Client: The target is a DUF309 domain-containing protein from Campylobacterota: MLSMNEDLEGALKQYIILLDKGEYFDAHEVLEEAWHPLRLNKDPLANLTKGLINGAVAFEHLKRNKSNASEKARKVMTSYEKHKEIYSDEIRYAILFKAACIKIEELKSAYPEVWC

The starting binder is a nanobody: QVQLQESGGGLVQAGGSLRLSCTTSGFDFSTSILSWFRQAPGEEREFVGAILVSLNVTDYADSVEGRFTISRDNAKNTFYLQMNSLKTEDTAVYYCARGDSSGSSSARTGEYAVWGQGTQVTVSS

Here is the predicted structure of the unmutated complex.
Amino acid sequence: MLSMNEDLEGALKQYIILLDKGEYFDAHEVLEEAWHPLRLNKDPLANLTKGLINGAVAFEHLKRNKSNASEKARKVMTSYEKHKEIYSDEIRYAILFKAACIKIEELKSAYPEVWC
Amino acid sequence: QVQLQESGGGLVQAGGSLRLSCTTSGFDFSTSILSWFRQAPGEEREFVGAILVSLNVTDYADSVEGRFTISRDNAKNTFYLQMNSLKTEDTAVYYCARGDSSGSSSARTGEYAVWGQGTQVTVSS
């Protein structure tokens, strides 16, 4: 059963807020709840949403900083890097998706040694 | 009462520039998503661009990207459309719009609850 965040617009707004707070686990959870119906309905935005979920997971790995954190972060970041190309100004909630991607790129720049 | 009012339209020669303003009241400007649309005679309203005011994040239709810029002035509760390198096909009535409580990020007109009255932009060859 999906929560109040199964609304994609609301989930994107909350995701952005949670990224700003460093709450990456919660950020992935709110988008994952909205992602499930997109995936089941084969919505063209399912993969872009999945990319953002995995972007948040990457930074949760870095935040927890357990063994192989950078390797795990790089692995899931490839999903974000692949799927961010789905973005266009014609998609639903385009400016919210753009803002979410900008937040991920800002976070990436804070750990330049991880992505090279 | 939520209100939006466009101004700054007029006649301009192709290749010229024009700046539109949308003055707003009755809602929290700083947390809004606000948009520009345009409508040529006999056509549907067309998305031009949007701004997420809190983060100053902008997005544009492909047809205007690189030529048009959206900006904001939080102190005046106003956002702008700077139109450069204007073409005759940019001739239209330009509208600003706001969705429901926090706005809408959609290119679809049906997502927008409140519209301004419109301002005419005419680009002559």

Numbering sequentially along each chain, how does it sit?

Consultant: Binder Ile33 and Leu52 rest against target Ile95, and binder Val57 against target Lys98, Ala99 and Ile102. In CDR3, Ser102 hydrogen-bonds to target Lys13, and Ser105 pairs backbones with target Ala94. All structures and effects here come from computed predictions assessed at the interface, not from measurements.

Client: The first round is G103L+S104I. Binder Gly103 grazes target Glu9 and Lys13; Ser104 has no steady partner. Does binding change at all?

Consultant: Yes, it is predicted to weaken. No reliable pose emerges, so contacts cannot explain why. The start remains the reference, our best design so far.

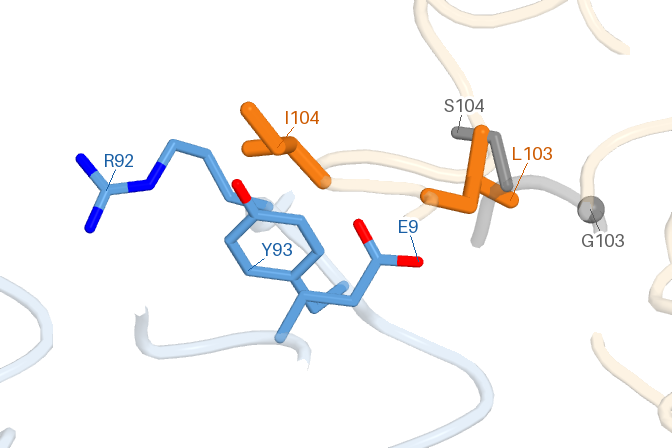
G103L+S104I laid onto the earlier pose, with old side chains gray, new ones orange, and target Glu9, Arg92 and Tyr93 blue. These views use one predicted model apiece and draw its polar contacts as dashes; the text follows the consensus of the predictions, so the two can differ.

Client: In I33V+S104G, binder Ile33 starts against target Ile95 and Leu96, with Ser104 still unengaged. How is the favourability of binding affected?

Consultant: It goes up in the prediction, making this the reference. Val33 only brushes target Ile95, but Gly104 and Gly103 gain backbone hydrogen bonds to target Ala94 and Tyr93, respectively. Glycine's flexibility may let the loop settle, though neither replacement is isolated.

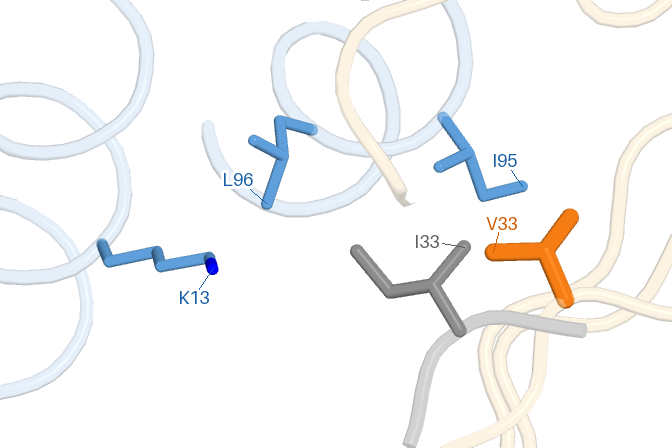
I33V beside target Lys13, Ile95 and Leu96.

Client: G103D+S106E changes residues that pair backbones with target Tyr93 and Asp89, respectively. Should binding be poorer or better?

Consultant: Far poorer binding is expected, with no dependable pose. The added negative charges may be unwelcome near target Glu9 and Asp89.

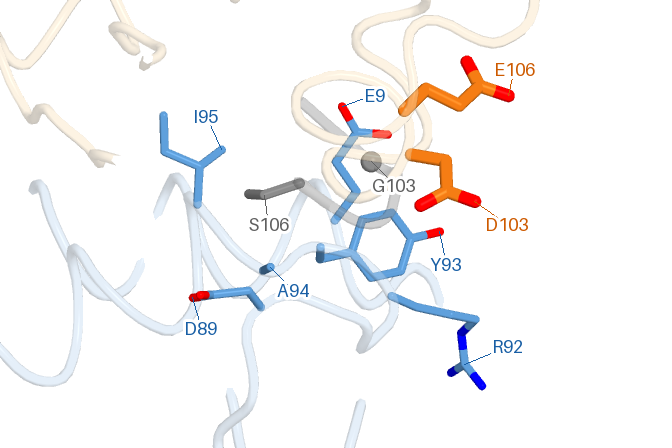
G103D+S106E near target Glu9, Asp89 and Tyr93.

Client: For L52I+S105G, binder Leu52 touches target Ile95, while Ser105 bonds to the target's Asp89 backbone and leans on its Glu90. Does binding rise?

Consultant: Yes, predicted binding rises, and both replacements join the reference. In a shifted pose, Ile52 reaches target Ile95 and Leu96, while Gly105 skims target Ala94 and Ile95. Binder Thr31 gains a backbone hydrogen bond to target Lys13. Isoleucine's branching may suit the hydrophobic patch, and glycine may allow a closer approach.

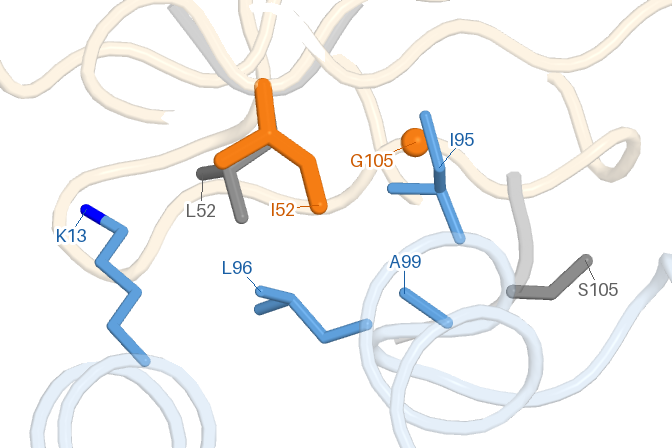
L52I+S105G near target Ile95 and Leu96, with the old binder laid onto the new pose.

Client: With G105S+S106L, that lightly touching Gly105 changes alongside Ser106, which hydrogen-bonds to the backbone of target Asp89, Glu90 and Ile91. How does it compare with the reference?

Consultant: It is predicted to bind far less well. The pose moves, putting Ser105 against target Asp89 and Leu106 against target Ile95. Leucine lacks serine's hydroxyl, and its packing probably cannot repay the lost bonds.

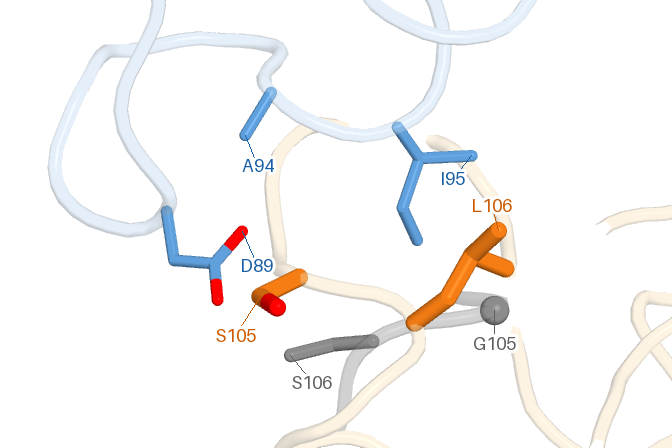
G105S+S106L near target Asp89, Ala94 and Ile95, with the old binder laid onto the new pose.

Client: I52L+S106L alters the same serine, plus Ile52, which sits on target Ile95 and Leu96. Does that do anything?

Consultant: Yes, it greatly weakens modelled binding. The binder shifts, and Leu52 keeps only target Ile95. Leu106 pairs backbones with target Asp89 and lies against target Ala94 and Ile95. Two losses sharing S106L suggest the hydroxyl matters.

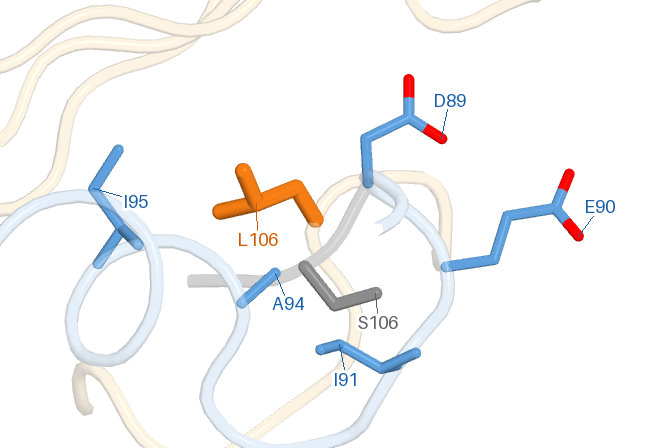
S106L beside target Asp89, Glu90, Ile91 and Ile95.

Client: In T31H+G105F, binder Thr31 has a backbone bond to target Lys13, and Gly105 skims target Ala94 and Ile95. What happens to favourability?

Consultant: It is computed to drop sharply, and the pose is uncertain. A phenyl ring may not fit where glycine sits, although His31 could contribute.

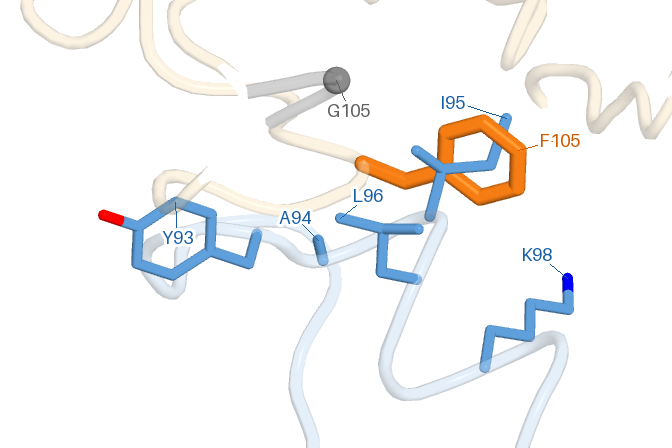
G105F laid onto the earlier pose, near target Tyr93, Ala94 and Ile95.

Client: G105F+E111L changes that glycine along with Glu111, which just reaches target Arg92. What should we expect?

Consultant: Much poorer binding is expected. Phe105 lands on target Lys98 and Ile102 in an altered pose, Leu111 has no stable partner, and binder Ile52 loses target Leu96. The ring seems to find room only by displacing the binder.

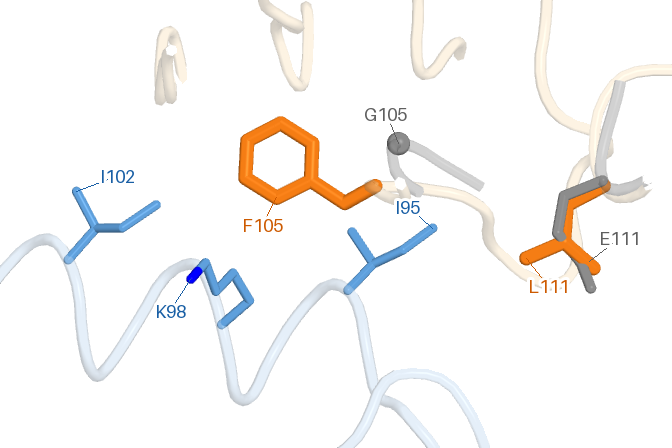
G105F+E111L near target Ile95, Lys98 and Ile102, with the old binder laid onto the new pose.

Client: For V57I+R108H, binder Val57 now only grazes target Ile95 and Ala99, and Arg108 rests on target Glu90. Does binding rise?

Consultant: Yes, it is predicted to rise, and this becomes the reference. Ile57 packs against target Ala99, while His108 keeps the contact with target Glu90. Isoleucine's extra carbon plausibly fills a gap, though histidine may share the credit.

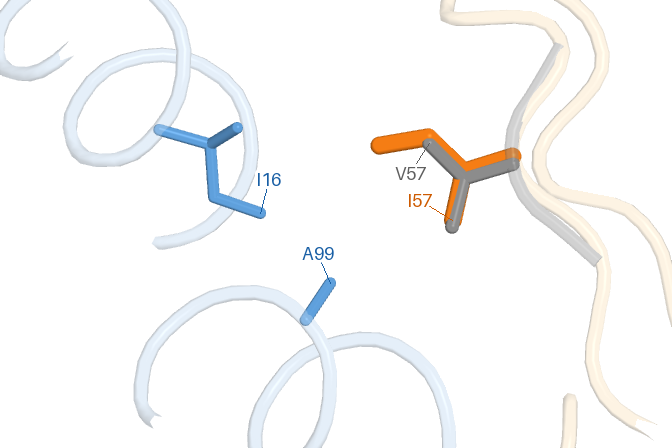
V57I beside target Ile16 and Ala99.

Client: In G104D+A107V, binder Gly104 brushes target Tyr93, Ala94 and Ile95, while Ala107 touches target Asp89 and pairs backbones with it. Does the variant bind better or less well?

Consultant: Far less well, by prediction, and it cannot be placed with confidence. Larger side chains may crowd a loop that binds mainly through backbone.

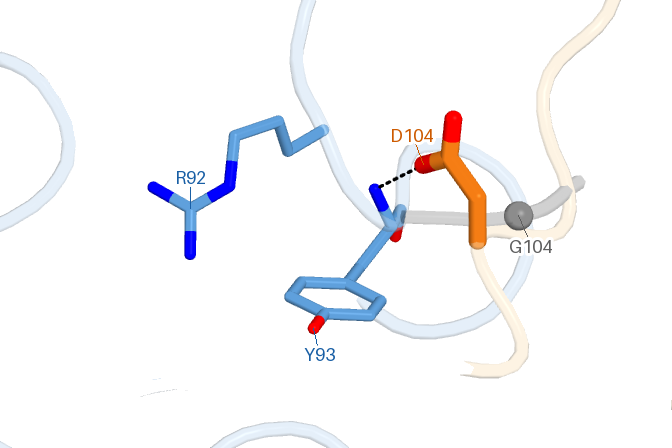
G104D near target Arg92 and Tyr93.

Client: I52L+D100G changes Ile52, on target Ile95 and Leu96, and Asp100, in faint contact with target Glu9. Is there any effect?

Consultant: Yes, predicted binding is much weaker. Leu52 keeps both partners, and Gly100 has no steady one. Binder Thr31, Leu55 and Asp59 lose contacts with target Lys13, Ile17 and Ile95, respectively, so the cost may be indirect.

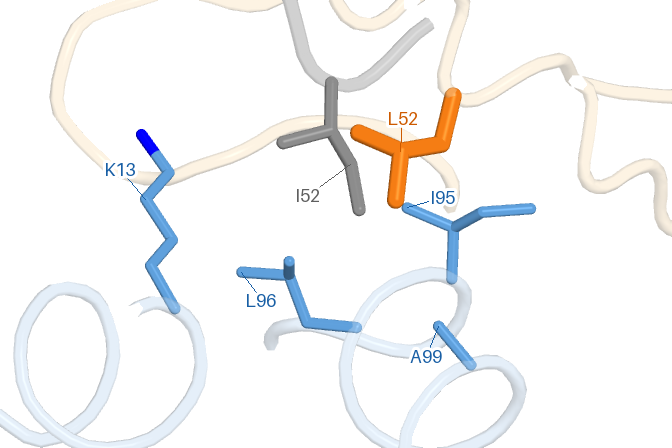
I52L among target Lys13, Ile95, Leu96 and Ala99.

Client: D59F+G104H changes the lightly touching Gly104 and also Asp59, which packs against target Ile95 and Lys98 and forms a salt bridge with that lysine. How does favourability respond?

Consultant: It falls steeply in the prediction, with no trustworthy pose. Phenylalanine cannot form the salt bridge, and histidine may crowd the loop.

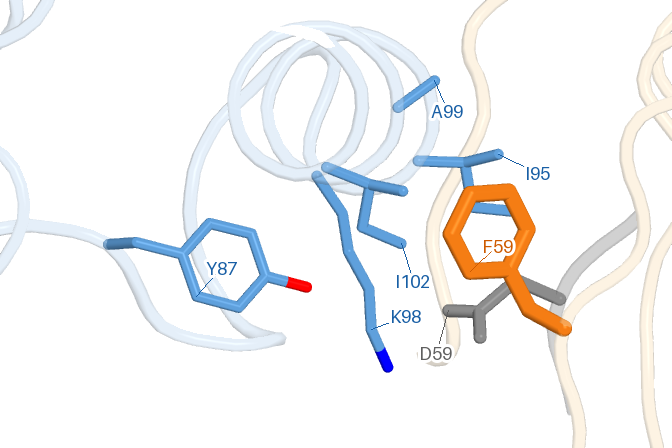
D59F near target Tyr87, Ile95 and Lys98.

Client: D59L+G104P replaces the same salt-bridging aspartate and loop glycine. Which way might binding go?

Consultant: It is expected to be far poorer. Leu59 touches target Ile95, Lys98 and Ala99 but offers no charge. Pro104 makes no lasting contact, and binder Ser106 loses its bonds to target Glu90 and Ile91, suggesting that proline distorts the loop.

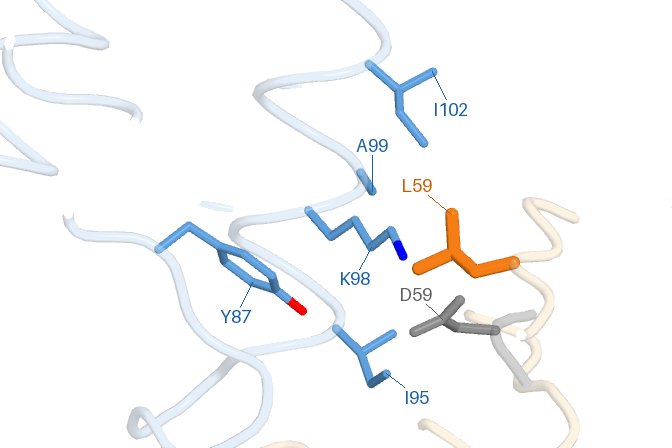
D59L near target Ile95, Lys98 and Ala99.

Client: For S101N+G103A, binder Ser101 has a backbone hydrogen bond to target Tyr93, which Gly103 also grazes. Does binding rise?

Consultant: No, computed binding falls a long way. Asn101 merely brushes target Glu9. Ala103 pairs backbones with target Tyr93, but binder Ser102 and Gly105 lose their backbone bonds to target Tyr93 and Ile95. Even small additions apparently disturb this network.

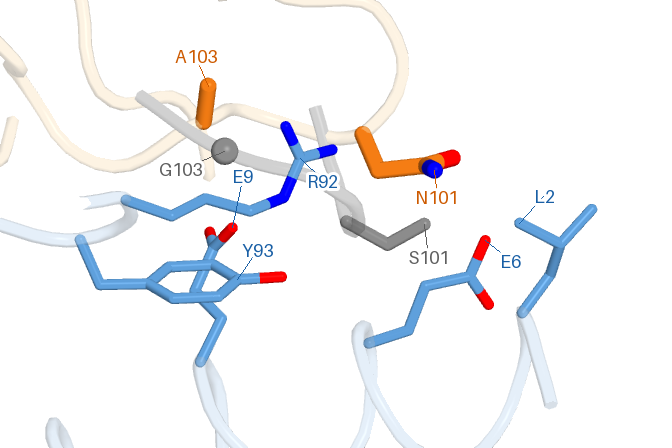
S101N+G103A near target Glu9, Arg92 and Tyr93.

Client: In T58D+S102F, binder Thr58 scarcely meets target Ile95, and Ser102 has that backbone bond to target Tyr93. How does it fare against the reference?

Consultant: It is modelled to bind much less well. Asp58 stays marginal, and Phe102 only skims target Asn5 and Arg92. The missing hydrogen bond is a plausible cause.

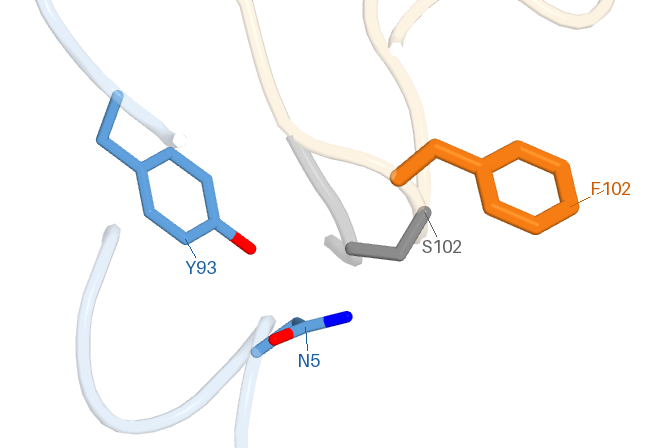
S102F near target Asn5 and Tyr93.

Client: G104S+S106Y changes Gly104, beside target Tyr93 to Ile95, and Ser106, bonded to the target backbone from Asp89 to Ile91. Does that affect binding?

Consultant: Yes, it is predicted to weaken greatly. In a shifted pose, Ser104 bonds to the backbone of target Ile91 and Tyr93. Tyr106 bonds to target Tyr87 and rests on target Ala94 and Ile95. These contacts probably cannot replace the small serine's grip at 106.

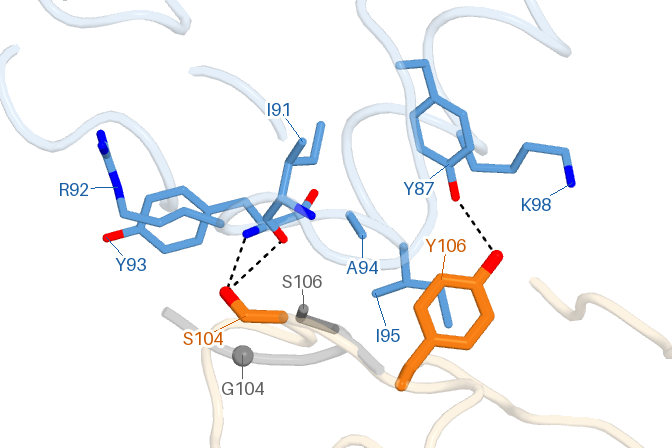
G104S+S106Y among target Tyr87, Ile91, Tyr93 and Ile95.

Client: With G103V+G105I, binder Gly103 starts out grazing target Tyr93, and Gly105 pairs backbones with target Ile95. Would binding be better or poorer?

Consultant: Far poorer binding is expected, and no convincing pose appears. Branched side chains may forbid backbone shapes that glycine allows.

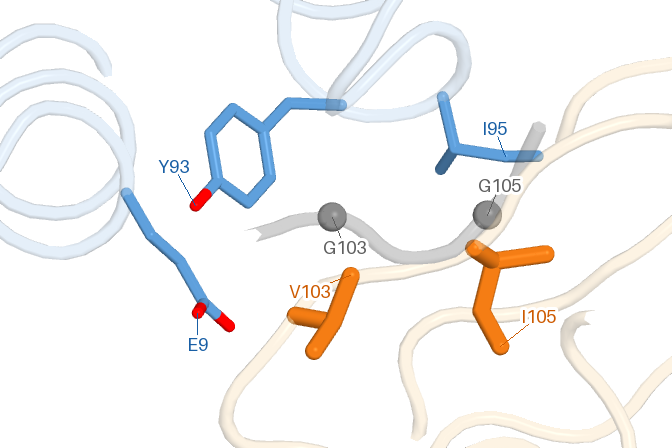
G103V+G105I near target Glu9, Tyr93 and Ile95.

Client: In I52L+E111M, binder Ile52 covers target Ile95 and Leu96, and Glu111 now rests on target Arg92. Does binding rise?

Consultant: No, predicted binding drops heavily. Leu52 touches target Lys13 and Leu96 but leaves target Ile95, and Met111 hardly reaches target Arg92. Every return to Leu52 fares badly, which points toward isoleucine, though a second replacement is always present.

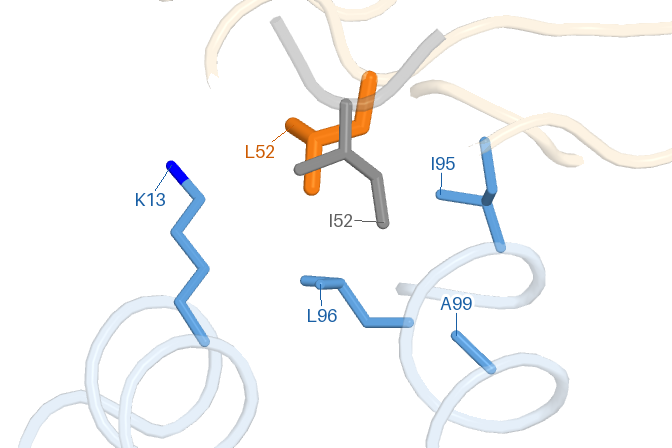
I52L beside target Lys13, Ile95 and Leu96.

Client: Which design is best overall?

Consultant: The one carrying I33V+L52I+V57I+S104G+S105G+R108H, predicted to bind far better than the start, with a confidently modelled interface: QVQLQESGGGLVQAGGSLRLSCTTSGFDFSTSVLSWFRQAPGEEREFVGAIIVSLNITDYADSVEGRFTISRDNAKNTFYLQMNSLKTEDTAVYYCARGDSSGGGSAHTGEYAVWGQGTQVTVSS

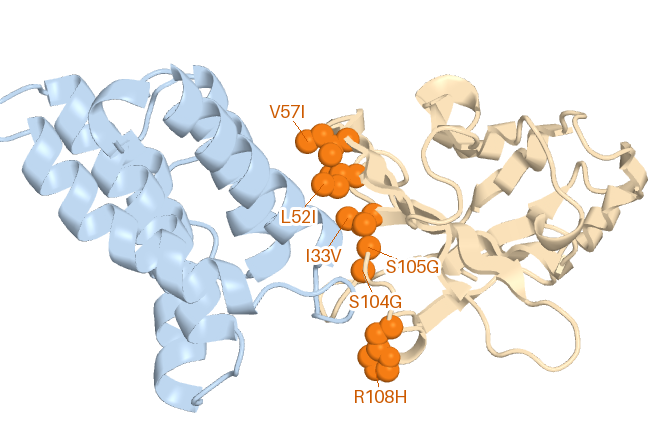
The final complex, with the target pale blue, the binder pale orange, and side chains that differ from the start as orange spheres.

Client: What does this target want from a binder?

Consultant: Against its helices, the predictions favor aliphatic side chains in CDR2: Ile52 on target Ile95 and Leu96, Leu55 on target Ile16 and Ile17, and Ile57 on target Ala99. Beside them, binder Asp59 supplies a negative charge for target Lys98.

Along the target's stretch from Asp89 to Ile95, they favor small CDR3 residues that allow backbone hydrogen bonding: serines at 101 and 102, glycines from 103 to 105, then Ser106 and Ala107. Binder His108 and Glu111 add packing against target Glu90 and Arg92.

Because replacements come in pairs, individual preferences remain inferences. Still, the predictions argue against leucine at binder position 52, hydrophobic replacements for Asp59 and, most consistently, added bulk from 101 to 107.